The target is a DUF5082 domain-containing protein from Bacillaceae.

Target sequence: MVSDSLSSLQKQKETVKAGMENSRNMISAAQDKVKRLQEASSSMQTSIQSLRNIKSNIDDFEVNKAKWEGEEEKQFETKYNSYGIYVGVYDSDTRKAKQQIDEDLEAARQEKAHAETGLENLQRILDGLESDIKAAKEE

Starting minibinder: MLKEELARILFEEYNGPLDGFVREIIIYVKENASPEVAEEIIKVVEEQGSALKSAMREIADEVLEKLD

Structure prediction before any mutation:
């Protein structure tokens, strides 16, 4: 009877410990994801700033009209504008990609926080089981 | 997955068409501008293109390597 109650408590303790190990694995995996996404976001920001500077230089360049003007120069401007627009689309798509990475980073942080909460809850349950086991052994 | 596909598209799709735009501009100014003007434009566009390719490669590499 006390032996049966103790055996049940010890089985519950084993189940809780298995869940805690799973939670630790989830925390570790989420933390690895957070680290990798943070590093990607930081590296992209540096490259995005370089891209923005290059786009500005493209937009700022103009041919001196005293050196070249007329129909052939206007056709150059058309080609140069198309090039600048293409770079602008790439710039826009790159910023959207970083925004997506930053959203996934926040989701990974929430995943970690949820797993940490789960581990804390299991720890409280384990503490109670250990107290109950101690009490059962003293009887 | 979607982010990995986007990074590959950004690197491969934009890198190729960028070379096309740069090449077309260079050919056009060599044929239609004075040597002085052509040389100025070619220098500017080649420097821009080289810097863009480096930035695009860095961005694609970061997305591909860090997300997987």
């Amino acid at each position: 009877m006390v032996s049966d109650s103790l055996s049940s408590l010890q089985k519950q303790k084993e189940t809780v410990k298995a869940g805690m190990e799973n939670s630790r694995n989830m925390i570790s995996a989420a933390q690895d994801k957070v680290k990798r996404l943070q590093e990607a976001s930081s590296s992209m920001q540096t490259s995005i700033q370089s891209l923005r500077n290059i786009k500005s230089n493209i937009d700022d360049f103009e041919v001196n009209k005293a050196k070249w003007e007329g129909e052939e120069e206007k056709q150059f401007e058309t080609k140069y504008n198309s090039y600048g627009i293409y770079v602008g689309v790439y710039d826009s798509d790159t910023r959207k990609a970083k925004q997506q990475i930053d959203e996934d980073l926040e989701a990974a942080r929430q995943e970690k926080a949820h797993a940490e909460t789960g581990l804390e809850n299991l720890q409280r349950i384990l503490d109670g089981l250990e107290s109950d086991i101690k009490a059962a052994k003293e009887e | 997955m979607l982010k990995e596909e986007l990074a590959r598209i950004l690197f491969e799709e934009y890198n190729g068409p960028l070379d096309g735009f740069v090449r077309e501009i260079i050919i056009y100014v060599k044929e239609n501008a004075s040597p002085e003007v052509a040389e100025e434009i070619i220098k500017v566009v080649e420097e821009q293109g080289s810097a863009l390719k480096s930035a695009m490669r860095e961005i694609a590499d970061e997305v591909l390597e860090k997300l997987d």

All structures and effects described here are computed predictions for the binding interface, not measurements.

## Round 1

With isoleucine in place of the binder's Tyr14 and glutamine in place of Val44, the predicted effect is neutral. Position 14, in the first helix, loses its contacts with target Tyr86, Val89 and Tyr90 and its hydrogen bond to Asp93. Gln44, in the second helix, may compensate by hydrogen bonding to target Asn57. The starting design remains the reference.

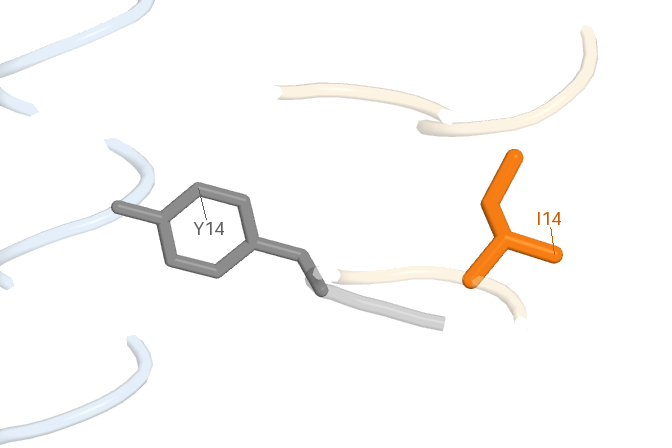
Isoleucine in place of Tyr14, with the old binder overlaid on the new pose, the old side chain gray and the new orange; target residues, otherwise blue, are too distant to appear. Dashes in these pictures mark polar contacts in a single prediction; the text counts only contacts that most of the models share.

## Round 2

Alanine in place of Leu10 and arginine in place of Val45 have a strongly negative predicted effect. The original side chains lie against target Tyr90 and Tyr80, respectively, but the variant cannot be placed reliably. Shrinking one hydrophobic contact or putting a long, charged group into the other could be responsible. Both are discarded.

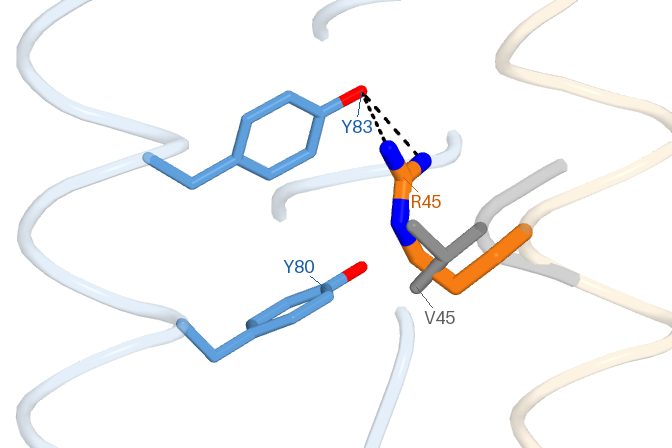
Arginine in place of Val45, with target Tyr80 and Tyr83.

## Round 3

For methionine in place of Ile25 and valine in place of Ala55, the predicted effect is positive. Met25 keeps the same target neighbors, Phe76, Lys79, Tyr80 and Tyr83, and its flexible chain may fit them better. Val55 reaches target Leu51 and Ile54, where alanine made no lasting contact. Either substitution could explain the gain, and the pair enters the new reference.

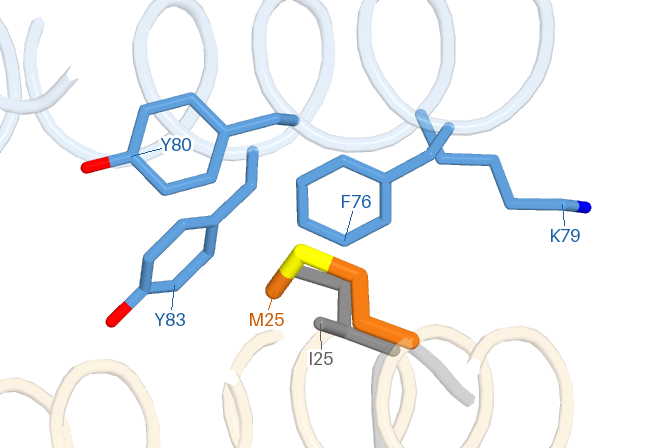
Methionine in place of Ile25, with target Phe76, Lys79, Tyr80 and Tyr83.

## Round 4

Aspartate in place of Ser34 and glutamine in place of Val37 are predicted to be neutral. Binder position 34, in the loop between the helices, stays clear of the target, while Gln37 rests against target Lys67 and Trp68 just as valine does. The reference stands.

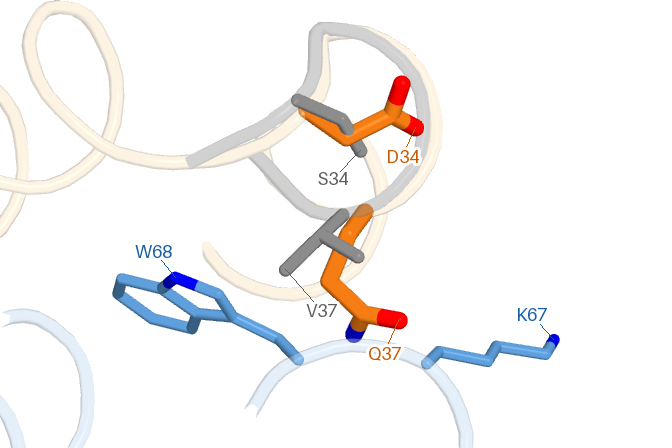
Glutamine in place of Val37 and aspartate in place of Ser34, with target Lys67 and Trp68.

## Round 5

Phenylalanine in place of Met25, with aspartate in place of Glu36, has a negligible predicted effect. The ring meets the same target residues as methionine, suggesting room for either hydrophobic shape. The shorter Asp36 loses a salt bridge to target Lys67 at no evident cost. Neither is kept.

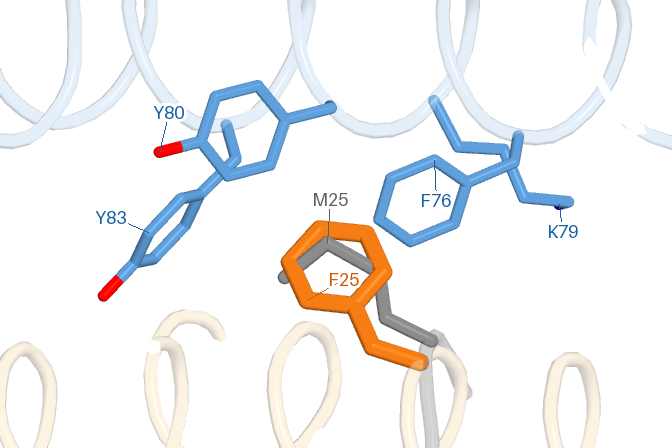
Phenylalanine in place of Met25, with target Phe76, Lys79, Tyr80 and Tyr83.

## Round 6

This round puts aspartate in place of Glu36, phenylalanine in place of Leu52, arginine in place of Ile59 and aspartate in place of Lys66. The predicted effect is negative. Phe52 broadens its hydrophobic contact, but Arg59 loses touch with target Thr94. Asp66, despite hydrogen bonding to target Ser43, brings a negative charge beside Glu39. Repulsion is a plausible contributor, and the set is dropped.

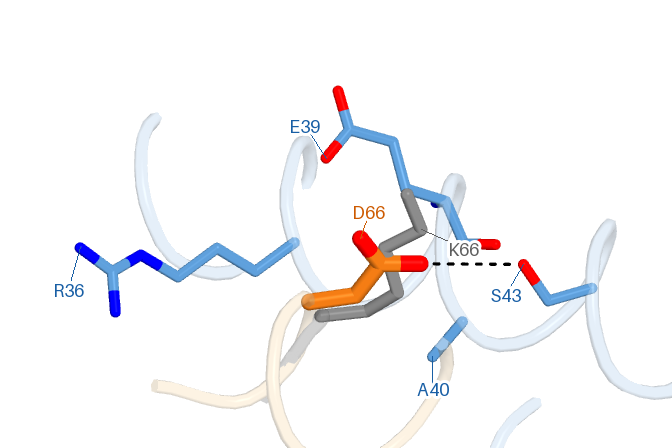
Aspartate in place of Lys66, with target Arg36, Glu39, Ala40 and Ser43.

## Round 7

The predicted effect of phenylalanine in place of Leu6 and aspartate in place of Glu36 is neutral. Like leucine, the larger ring contacts only target Ala97, and the salt bridge to target Lys67 again appears dispensable. The reference is unchanged.

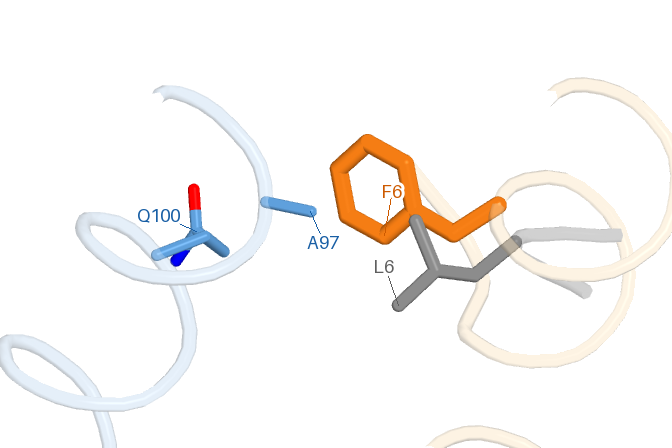
Phenylalanine in place of Leu6, with target Ala97 and Gln100.

## Round 8

Arginine in place of Tyr14 and glycine in place of Asp68 make little predicted difference. Arg14 gives up the tyrosine's contacts, but binder Arg8 now pairs with target Asp93 and binder Glu12 hydrogen bonds to target Tyr86, perhaps offsetting the loss. The binder's terminal Asp68 only grazes target Arg36, so glycine sacrifices little. Neither substitution is retained.

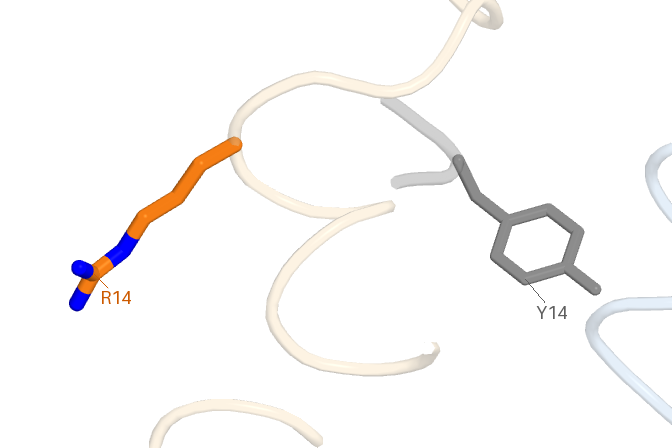
Arginine in place of Tyr14, with the old binder overlaid on the new pose and no target residue near enough to show.

## Round 9

With serine in place of Glu13 and valine in place of Ile59, the predicted effect is again neutral. Either residue at position 13 only brushes target Tyr86. Val59 trades target Ser47 and Thr94 for Met44, apparently an even exchange, and the reference stays.

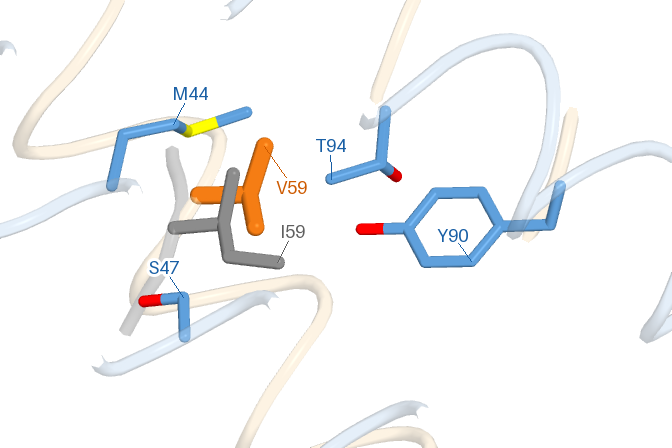
Valine in place of Ile59, with target Met44, Ser47, Tyr90 and Thr94.

## Round 10

Phenylalanine in place of Leu18, glycine in place of Val45, threonine in place of Val63 and serine in place of Lys66 have a neutral predicted effect. Phe18 adds target Val87 and Tyr90 to its neighbors Tyr83 and Tyr86. Gly45 leaves the interface, Thr63 loosens from target Met44, and Ser66 moves from target Glu39 and Ala40 to Ile101. Gains and losses may cancel, and none is carried forward.

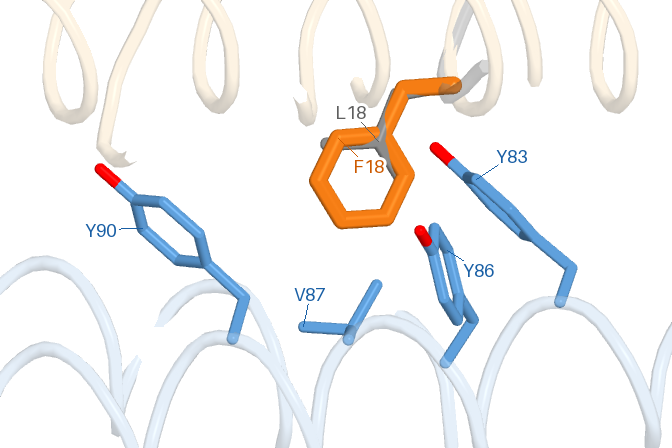
Phenylalanine in place of Leu18, with target Tyr83, Tyr86, Val87 and Tyr90.

## Round 11

Glutamine in place of Val37, histidine in place of Val44, asparagine in place of Ile59 and leucine in place of Glu65 together give a positive predicted effect. His44 keeps target Phe61 and adds packing and a hydrogen bond with Tyr80. Asn59 lies against target Met44 and hydrogen bonds to Ser47 and Tyr90.

Gln37 keeps valine's contacts and Leu65 has no lasting ones, so the likelier contributors are the side chains now satisfying target hydroxyl groups, although neither is tested alone. This variant becomes the reference.

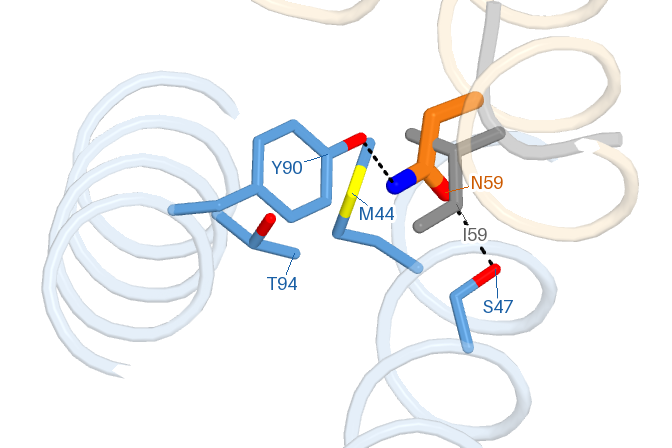
Asparagine in place of Ile59, with target Met44, Ser47, Tyr90 and Thr94.

## Round 12

With serine in place of Leu18, isoleucine in place of Phe21, aspartate in place of Asn59 and serine in place of Leu67, the predicted effect is strongly negative. Ser18 loses target Tyr83, Ile21 loses target Ser82, and Ser67 largely releases target Leu37 and Ile101. Asp59 keeps the hydrogen bonds but loses target Met44. Reduced hydrophobic packing, and perhaps a partly buried charge, could explain the decline. The variant is discarded.

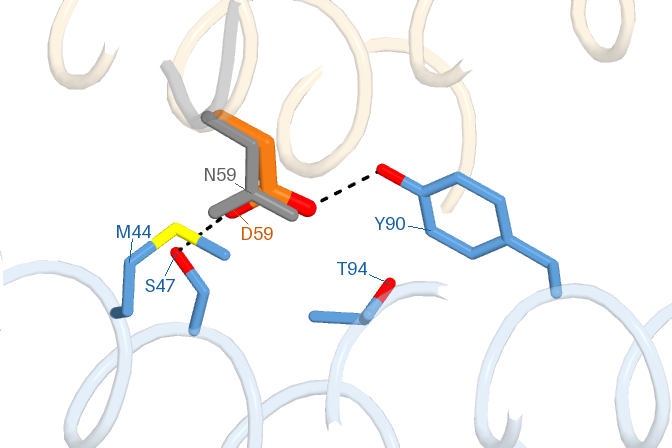
Aspartate in place of Asn59, with target Met44, Ser47, Tyr90 and Thr94.

## Round 13

Aspartate in place of Glu36 and phenylalanine in place of Ile41 produce no appreciable predicted effect. Phe41 stays within the target's aromatic cluster, keeping Phe61 and Phe76 and exchanging Trp68 for Tyr80. Asp36 forfeits only a marginal contact with target Lys67. The reference holds.

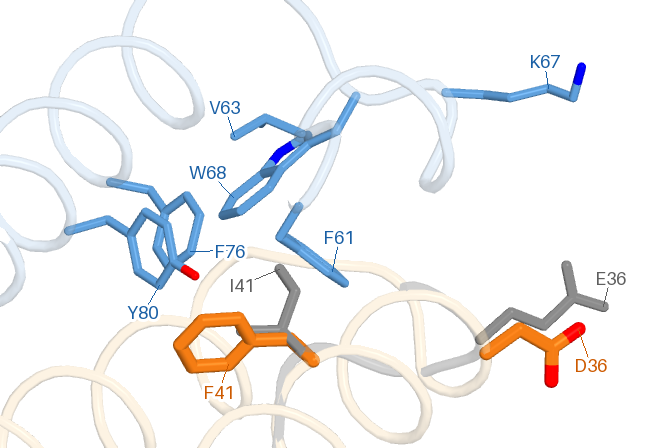
Phenylalanine in place of Ile41 and aspartate in place of Glu36, with target Phe61, Val63, Lys67, Trp68, Phe76 and Tyr80.

## Round 14

For tyrosine in place of Ser34 and tyrosine in place of Asn59, the predicted effect is negative. Position 34 remains peripheral. Tyr59 covers target Met44, Ser47, Tyr90 and Thr94 but loses asparagine's hydrogen bonds, suggesting that extra bulk is a poor substitute for them. Both substitutions are dropped.

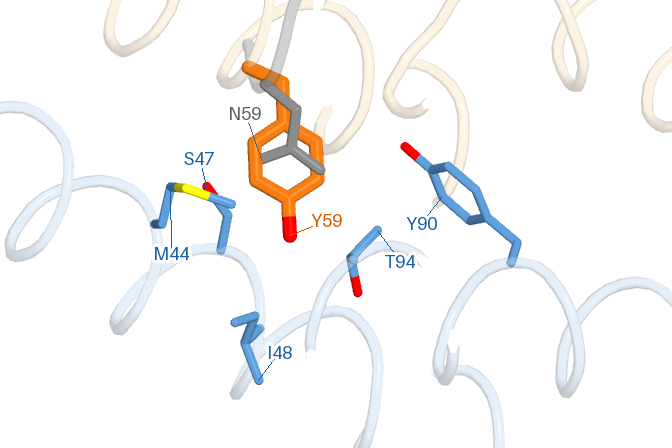
Tyrosine in place of Asn59, with target Met44, Ser47, Ile48, Tyr90 and Thr94.

## Round 15

Phenylalanine in place of Tyr28 and isoleucine in place of Val29 are neutral in predicted effect. Phe28 loses hydrogen bonds to target Gln75 and the Glu72 backbone but preserves the ring's packing, which seems to matter more than the hydroxyl. Ile29 keeps target Phe76 and loses Trp68. Neither is adopted.

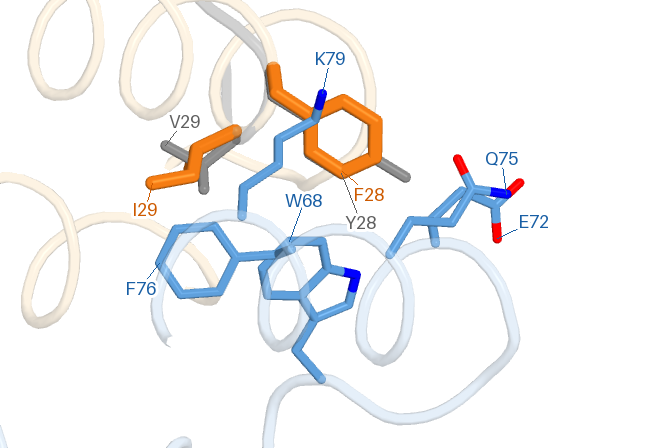
Phenylalanine in place of Tyr28 and isoleucine in place of Val29, with target Trp68, Glu72, Gln75, Phe76 and Lys79.

## Round 16

Methionine in place of Tyr14, methionine in place of Leu18, tryptophan in place of Val29 and aspartate in place of Lys66 have a strongly negative predicted effect. Met14 loses target Asp93, Met18 shifts from target Tyr83 to Tyr90, and the bulky Trp29 finds no new partners. Asp66 loses the lysine's bonds to target Arg36 and Glu39 and approaches the like-charged Asp104.

Earlier rounds tolerate replacing Tyr14, so the other substitutions, including the charge reversal, are likelier causes. The reference stays.

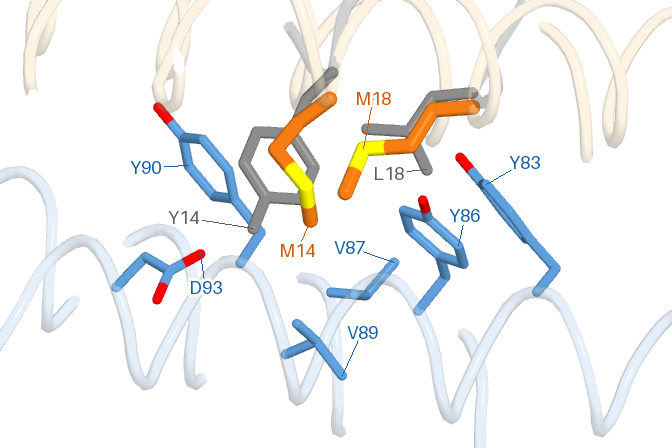
Methionine in place of both Tyr14 and Leu18, with target Tyr83, Tyr86, Val87, Val89, Tyr90 and Asp93.

## Round 17

The predicted effect of leucine in place of Met25, aspartate in place of Ser34, leucine in place of Gln37 and serine in place of Met56 is negative. Leu25 keeps its target neighbors, Asp34 lies off the interface, Leu37 adds target Val63, and Ser56 still meets target Tyr90. These contacts do not explain the decline, though serine offers less hydrophobic surface and binder Glu24 loses touch with target Lys79. The set is not kept.

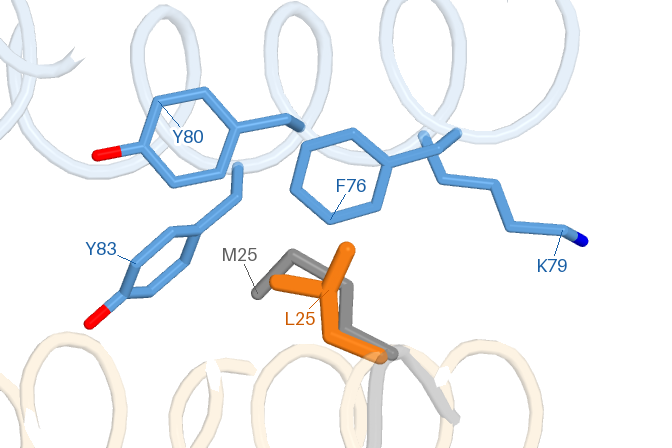
Leucine in place of Met25, with target Phe76, Lys79, Tyr80 and Tyr83.

## What the predictions favor

The best design is the reference from round 11, which differs from the start by Met25, Gln37, His44, Val55, Asn59 and Leu65.

Final sequence: MLKEELARILFEEYNGPLDGFVREMIIYVKENASPEQAEEIIKHVEEQGSALKSVMRENADEVLLKLD

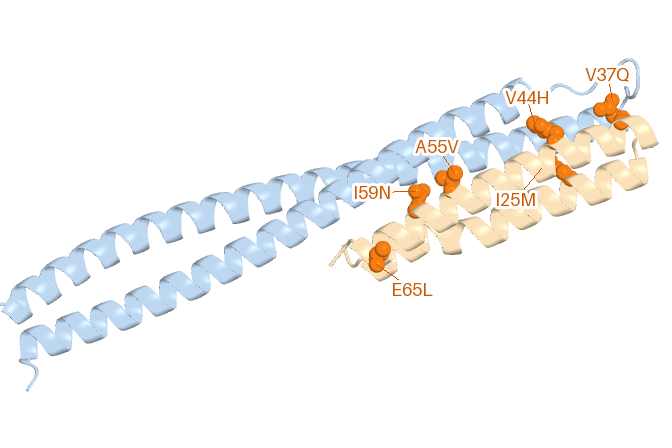
The final complex, with the target pale blue, the binder pale orange and side chains that differ from the start as orange spheres.

The predictions favor a continuous hydrophobic face along the target's aromatic residues. Binder Leu18 and Phe21 cover target Tyr83 and Tyr86, methionine or phenylalanine at 25 sits among target Phe76, Tyr80 and Tyr83, and an aromatic ring at 28 spans target Trp68 and Phe76. Binder Ile41, Val55 and Leu67 extend this face to target Phe61, Leu51 and Ile101, respectively.

Neutral hydrogen-bonding side chains appear to suit the target's hydroxyl groups: histidine at binder position 44 for target Tyr80, and asparagine at 59 for target Ser47 and Tyr90. Lysine at 66 complements target Glu39, though serine is tolerated. Binder positions 14, 36 and 37 are more forgiving.

Substitutions to avoid, each tested only in combination, include aspartate at binder position 66, bulky or charged residues at 59, arginine at 45, and small side chains in place of Leu10, Leu18, Met56 or Leu67.